A lone tryptophan sits among the strands that form this binding site, on an FlgD Ig-like domain-containing protein from Candidatus Cloacimonas sp. A 77-residue minibinder pairs its first strand with the target strand carrying that tryptophan.

Target sequence: MEKSAPVKLDIYNIKGQKVRSLADEVYTGRIHAIDWDAKDDHGRACSSGVYYLRVISGGMSSKHKMLLIK

Starting binder: SIKIRPVIIFDDDGNIYVFSFLKKDGKVYINLNKDPDKVLIIDVSDKYSKEFKNYISIVKDEELREQAIQEYLEVIQ

Structure prediction before any mutation:
């Protein structure tokens, strides 16, 4: 049985500001990989530092820390 | 160029697991995000990572764990 769900991936800085909408689409399967080019929604390079990936799917929400090193 | 690749895993129990790659200056690092208060960055460019293997063992479904391992191997090759 194939499952699919809408998945939203947003990236926030440590101040809680959203810097990138990375994905907002329907995914199938249980594992997903997507590249972030370290740019914000305006195409500008993000600074080195800590960012959070917010994962939202099917009523679930989770936040995951990522370190950007330039 | 700089590239970060989060890998997101949804298991059948509703858990979400994430690890991410950072590629910088021809080197590959992995962040194993087991604890939201910690960041563990490991250079995996030239070596097998026992830390990744231990981390991914928490994914009990064998097929899903193998898919995650293939994502890892694809990045470090």
């Amino acid at each position: 049985m194939e499952k699919s769900a809408p998945v939203k991936l947003d990236i926030y800085n440590i101040k809680g500001q959203k810097v990138r909408s990375l994905a907002d689409e329907v995914y199938t399967g249980r594992i997903h990989a997507i590249d972030w080019d370290a740019k914000d929604d305006h195409g500008r390079a993000c600074s080195s530092g800590v960012y959070y990936l917010r994962v939202i799917s099917g009523g679930m929400s989770s936040k995951h820390k990522m370190l950007l090193i330039k | 160029s700089i590239k970060i690749r989060p890998v997101i895993i949804f298991d059948d129990d509703g858990n979400i697991y994430v690890f991410s790659f950072l590629k910088k200056d021809g080197k590959v690092y992995i962040n194993l995000n087991k604890d939201p208060d910690k960041v563990l960055i490991i250079d995996v460019s030239d070596k097998y990572s026992k830390e990744f293997k231990n981390y991914i063992s928490i994914v009990k479904d064998e097929e899903l764990r193998e898919q995650a391992i293939q994502e890892y191997l694809e990045v470090i090759q």

All structures here are computed, and every verdict on binding is a prediction drawn from the modeled interface, with nothing measured. Each variant mutates the working design, meaning the best binder so far.

## Position 55

The binder's Tyr55, in the first helix, has no lasting contact with the target. What does phenylalanine in place of Tyr55 do?

Prediction: The effect is neutral, and tyrosine stays. Phenylalanine also makes no steady contact, so the hydroxyl probably matters little to the interface.

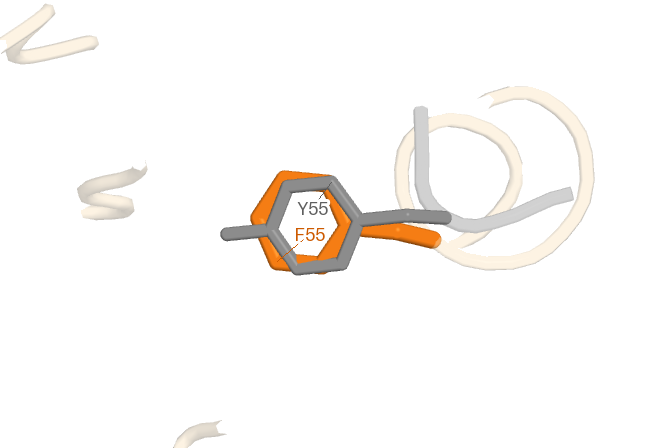
Phenylalanine in place of Tyr55, with the old side chain gray and the new one orange; target residues, blue in these close-ups, are too distant to appear. These views use one predicted model apiece and draw its polar contacts as dashes; the text goes by what most predictions agree on, which may be fewer bonds.

## Position 68

In the second helix, Ala68 grazes the target's Ile31. How does leucine in place of Ala68 fare?

Prediction: The mutation is expected to help and joins the working design. Leucine still only grazes Ile31, but the binder's Val7 and Glu71 now meet target Ala33, while contacts with target His32 and Lys65 are lost. The added bulk may adjust how helix and strand sit against the target.

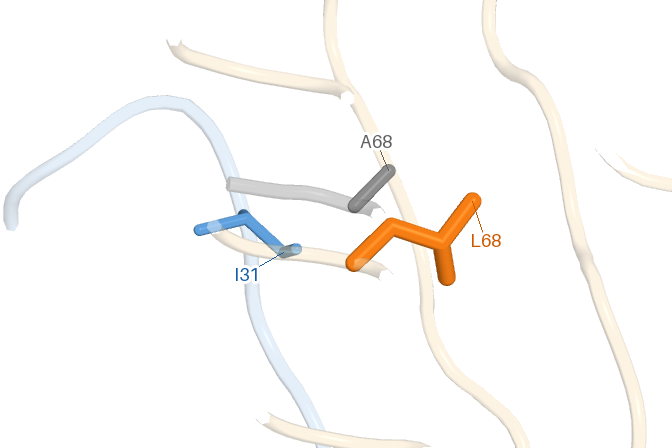
Leucine in place of Ala68, beside target Ile31.

## Position 31

Asn31, in the binder's third strand, brushes target Leu67. What follows from glutamate in place of Asn31?

Prediction: The calculation strongly disfavors it, so asparagine remains. Glutamate also brushes Leu67, but contacts elsewhere with target Met66, Ile69 and Lys70 are lost. A charge beside this largely hydrophobic stretch may unsettle the packing.

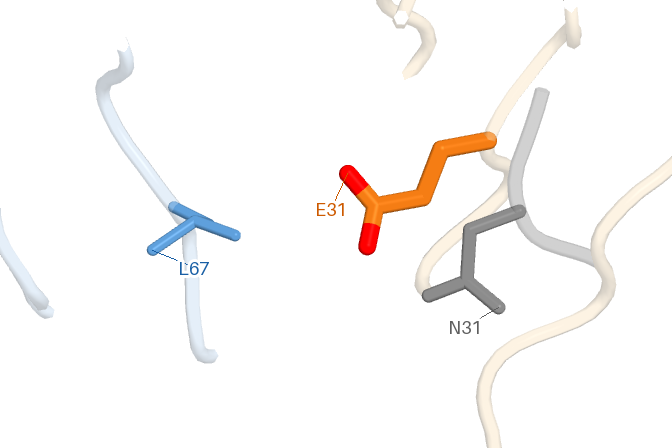
Glutamate in place of Asn31 near target Leu67, with the old binder overlaid on the new pose.

## Positions 5 and 6

In the first strand, Arg5 touches target Ala33 and forms a salt bridge with Asp35, while Pro6 rests against target Ile34, Leu53 and Met66. What about histidine in place of Arg5 together with isoleucine in place of Pro6?

Prediction: The effect is positive, and both mutations are carried forward. His5 hydrogen-bonds to Asp35. Ile6 lies against Leu53 and Met66 and makes a backbone hydrogen bond with Ile34. Isoleucine has the backbone NH that proline lacks, which may improve strand pairing, but neither mutation can be credited alone.

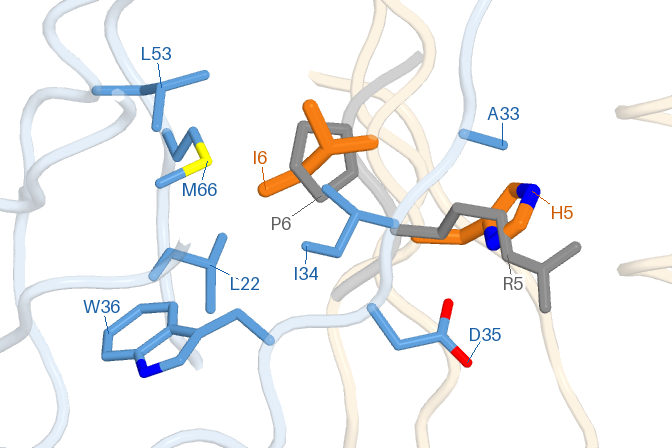
Histidine in place of Arg5 and isoleucine in place of Pro6, with target residues including Ile34, Asp35, Leu53 and Met66.

## Position 38

The binder's Lys38 hydrogen-bonds through its loop backbone to target Lys65. How does tyrosine in place of Lys38 compare?

Prediction: It comes out about level and is not kept. Tyrosine only skims Lys65, suggesting that the lost bond contributes little.

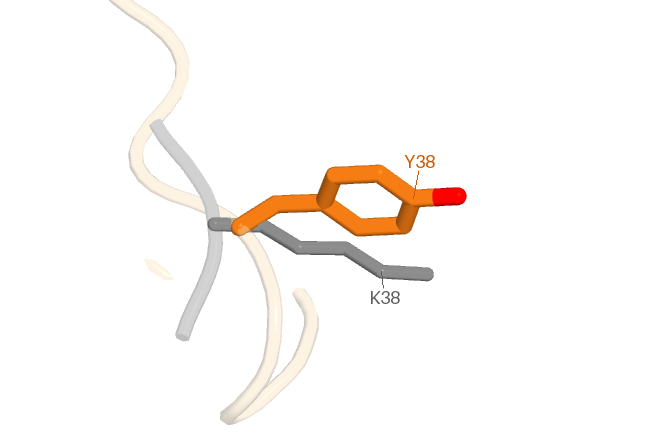
Tyrosine in place of Lys38, with no target residue near enough to draw.

## Positions 61 and 63

Asp61, in a loop, and Glu63, in the second helix, both form salt bridges with target Arg30. What happens with glutamate in place of Asp61 and leucine in place of Glu63?

Prediction: The pair is expected to hurt badly and is dropped. Neither new residue holds a steady target contact, and the binder's Phe10 loses touch with target Val55. Leaving Arg30 without these acidic partners is a likely cause, though the mutations' shares cannot be separated.

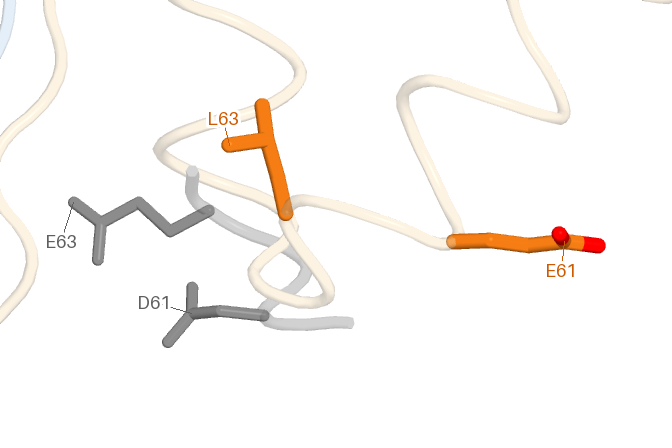
Glutamate in place of Asp61 and leucine in place of Glu63, with the old binder overlaid on the new pose and no target residue close enough to show.

## Position 24

Lys24, in the second strand, lies against target Ile69 and Lys70. What is the effect of glutamate in place of Lys24?

Prediction: The effect is negative, so lysine stays. Glutamate scarcely reaches either residue, despite being opposite in charge to Lys70. Lysine's long hydrocarbon stem probably supplies packing that the shorter acid cannot.

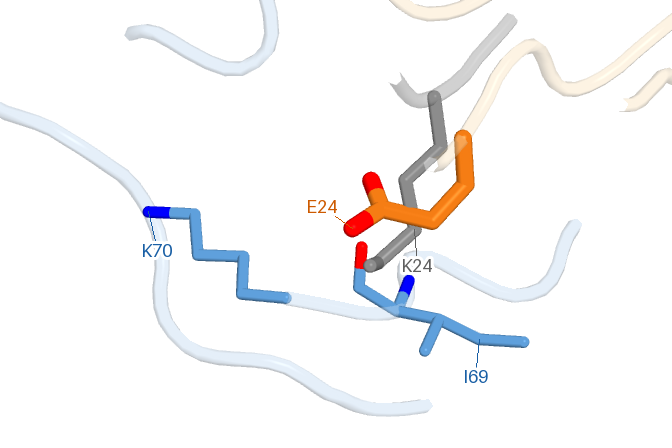
Glutamate in place of Lys24, beside target Ile69 and Lys70.

## Position 33

The binder's loop residue Asn33 lightly touches target Lys65. What does aspartate in place of Asn33 bring?

Prediction: The calculation is indifferent, and asparagine remains. Aspartate gains a hydrogen bond to Lys65, but through its backbone, an interaction that needs no side-chain charge.

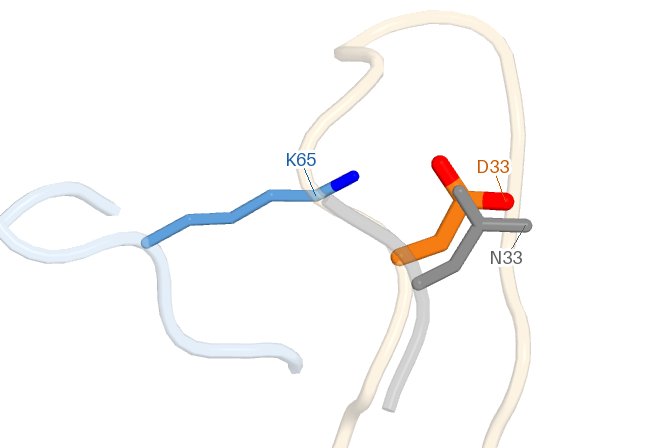
Aspartate in place of Asn33, near target Lys65.

## Position 32

Leu32, in the third strand, has no persistent target contact. How does asparagine in place of Leu32 turn out?

Prediction: This variant is favored by the calculation and becomes the working design. Asparagine only brushes target His64. Elsewhere, binder Ser20 gains contact with His64, and binder Ile4 and Leu22 with target Leu68, while backbone hydrogen bonds to target Lys65 disappear. The benefit may come indirectly, from a shift in how the binder sits.

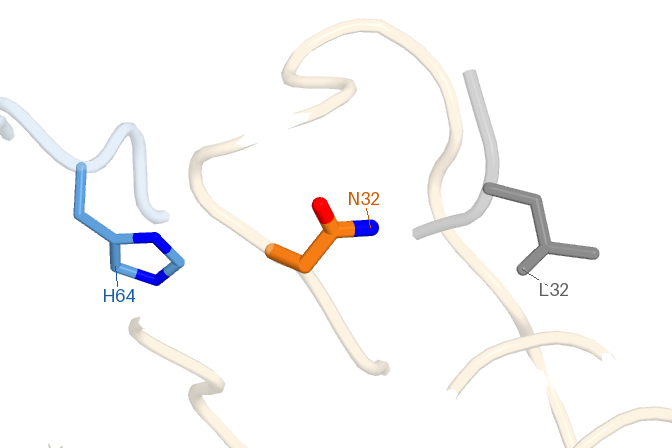
Asparagine in place of Leu32 near target His64, with the old binder overlaid on the new pose.

## Position 63

The binder's Glu63 makes a salt bridge with target Arg30. What comes of aspartate in place of Glu63?

Prediction: Little changes, and glutamate stays. The shorter acid hardly reaches Arg30, but the binder's Asp61 may be enough to pair with it.

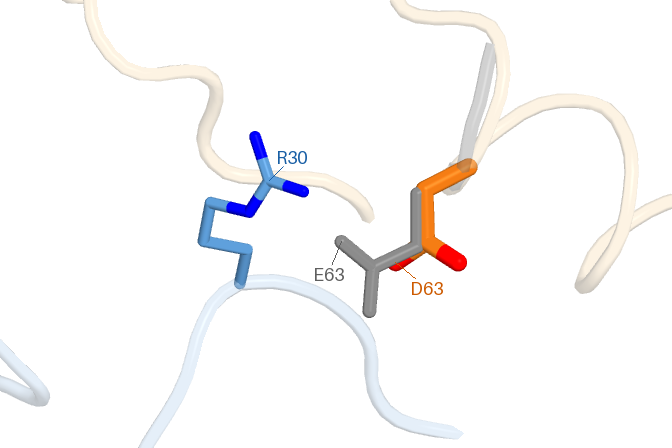
Aspartate in place of Glu63, near target Arg30.

## Position 68 again

The binder's Leu68 sits just within reach of target Ile31. What about methionine in place of Leu68?

Prediction: Neither is preferred, so leucine remains. Methionine makes the same glancing contact and plausibly supplies similar hydrophobic bulk.

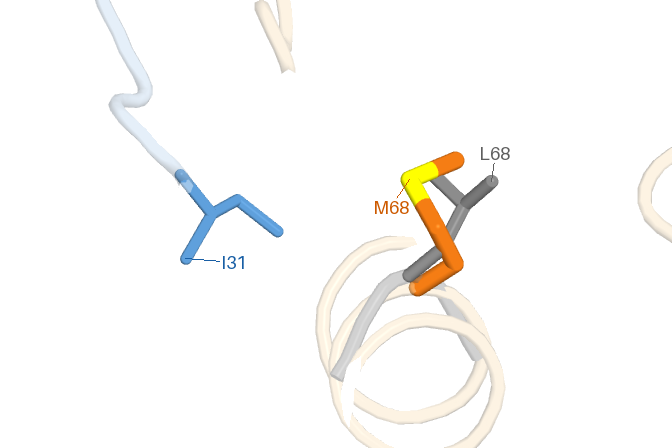
Methionine in place of Leu68, beside target Ile31.

## Position 67

Gln67, in the second helix, leans on target Ile31. How does isoleucine in place of Gln67 do?

Prediction: It is expected neither to help nor to hurt, and is set aside. Isoleucine keeps the contact, which apparently does not require a fully hydrophobic side chain.

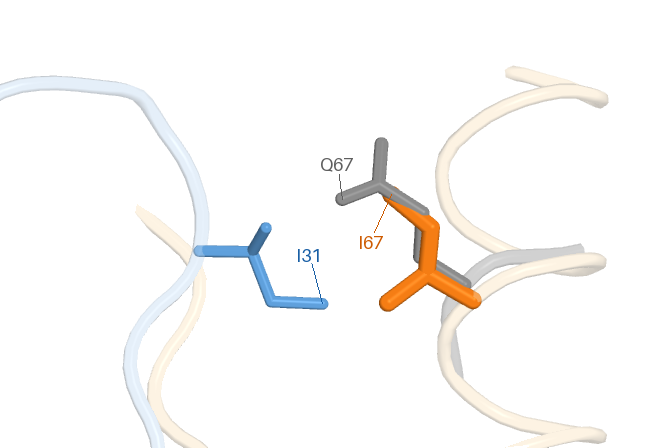
Isoleucine in place of Gln67, beside target Ile31.

## Position 3

Just before the first strand, Lys3 rests against target Asp35 in a salt bridge. What does arginine in place of Lys3 do?

Prediction: The effect is negligible, and lysine stays. Arginine preserves both packing and salt bridge, so either positive side chain seems to serve.

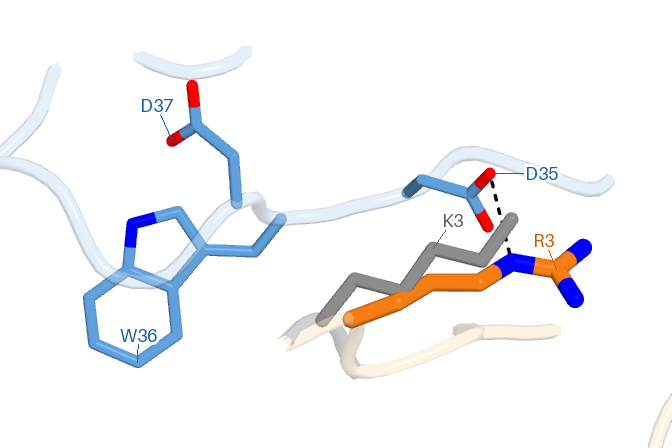
Arginine in place of Lys3, with target Asp35, Trp36 and Asp37.

## Position 64

From the second helix, Leu64 contacts target Arg30 and Ile31. What results from glutamate in place of Leu64?

Prediction: The variant roughly ties with the working design and is not adopted. Glutamate touches Ile31 and forms a salt bridge with Arg30, but binder Glu63 loses its own. One acid probably just takes over from another.

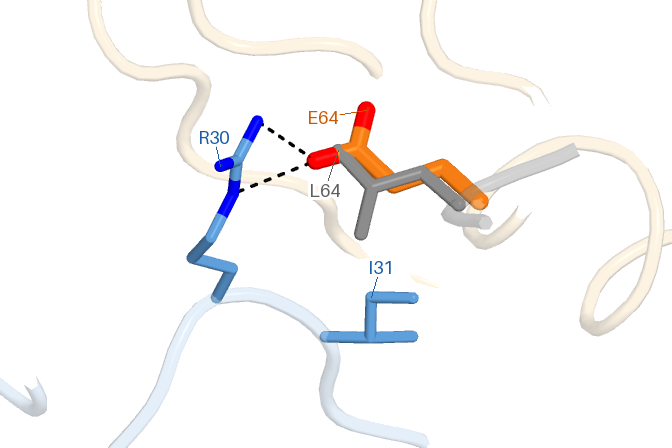
Glutamate in place of Leu64, with target Arg30 and Ile31.

## Position 22

The binder's Leu22, in the second strand, nestles against target Leu68 and Ile69. How does glutamine in place of Leu22 compare?

Prediction: No clear difference emerges, so leucine is retained. Glutamine still touches Ile69 and hydrogen-bonds to the target backbone at Leu67 and Ile69, perhaps offsetting the lost packing against Leu68.

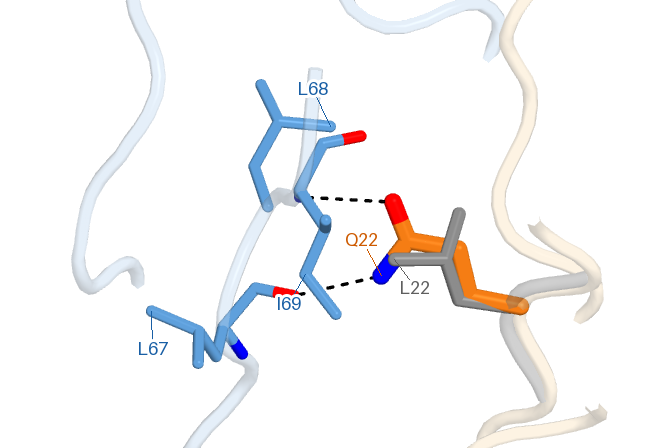
Glutamine in place of Leu22, with target Leu67, Leu68 and Ile69.

## Position 6

The binder's Ile6 pairs with the backbone of target Ile34 and touches Leu53 and Met66. What happens with phenylalanine in place of Ile6?

Prediction: The calculation rates them about alike, and isoleucine stays. Phenylalanine keeps those interactions and also presses against target Ile11, Leu22, Ile34 and His64. However, binder Ile8 loses target Val55 and binder Ser20 loses Met66, so the ring may gain at its neighbors' expense.

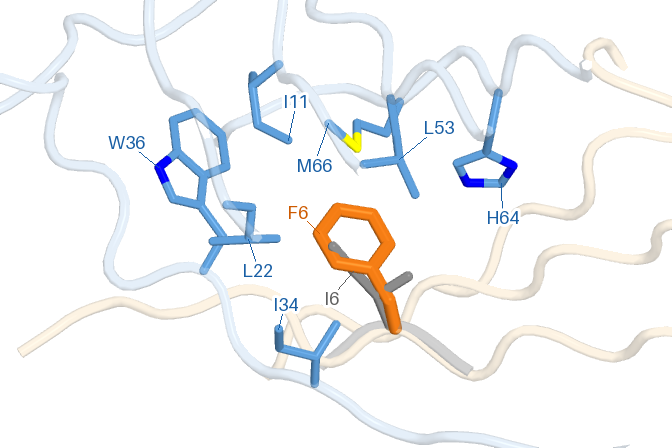
Phenylalanine in place of Ile6, among target Ile11, Leu22, Ile34, Trp36, Leu53, His64 and Met66.

## What this target asks of a binder

The best design overall carries histidine in place of Arg5, isoleucine in place of Pro6, asparagine in place of Leu32 and leucine in place of Ala68. The calculation favors it far above the start and models its interface with confidence.

Final binder: SIKIHIVIIFDDDGNIYVFSFLKKDGKVYINNNKDPDKVLIIDVSDKYSKEFKNYISIVKDEELREQLIQEYLEVIQ

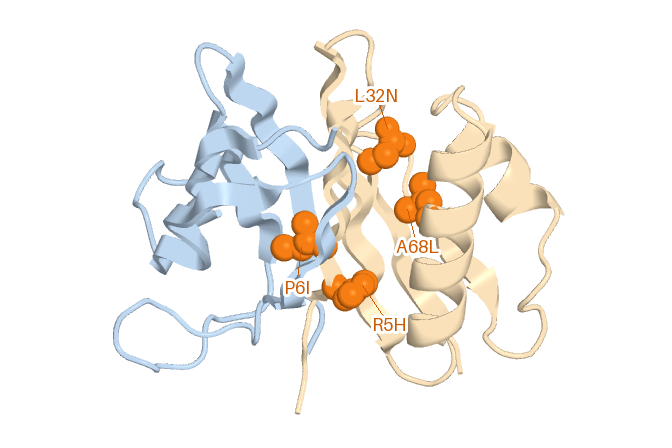
The final complex, with the target pale blue, the binder pale orange and side chains that differ from the start as orange spheres.

The predictions favor a binder strand whose backbone, at positions 4, 6, 8 and 10, pairs with target Trp36, Ile34, His32 and Arg30. Hydrophobic side chains at these positions cover the target's Trp36, Leu53, Val55 and Met66, with isoleucine or phenylalanine serving at position 6. Binder Val7, Ile9, Leu64 and Gln67 surround target Ile31, and leucine or methionine suits nearby binder position 68.

Around this core, the favored design meets target Asp35 with lysine or arginine at position 3 and a hydrogen-bonding histidine at 5. It offers acids at 61 and 63 to target Arg30, and lays leucine or glutamine at 22 and a long lysine at 24 against the target's C-terminal end. Asparagine is preferred to leucine at binder position 32, although it hardly touches the target.

The predictions argue against glutamate at binder positions 24 and 31, and against giving up the Arg30 salt bridges together. They also counsel caution about added contacts, since a new salt bridge or a larger ring may bring no gain when neighboring interactions give way.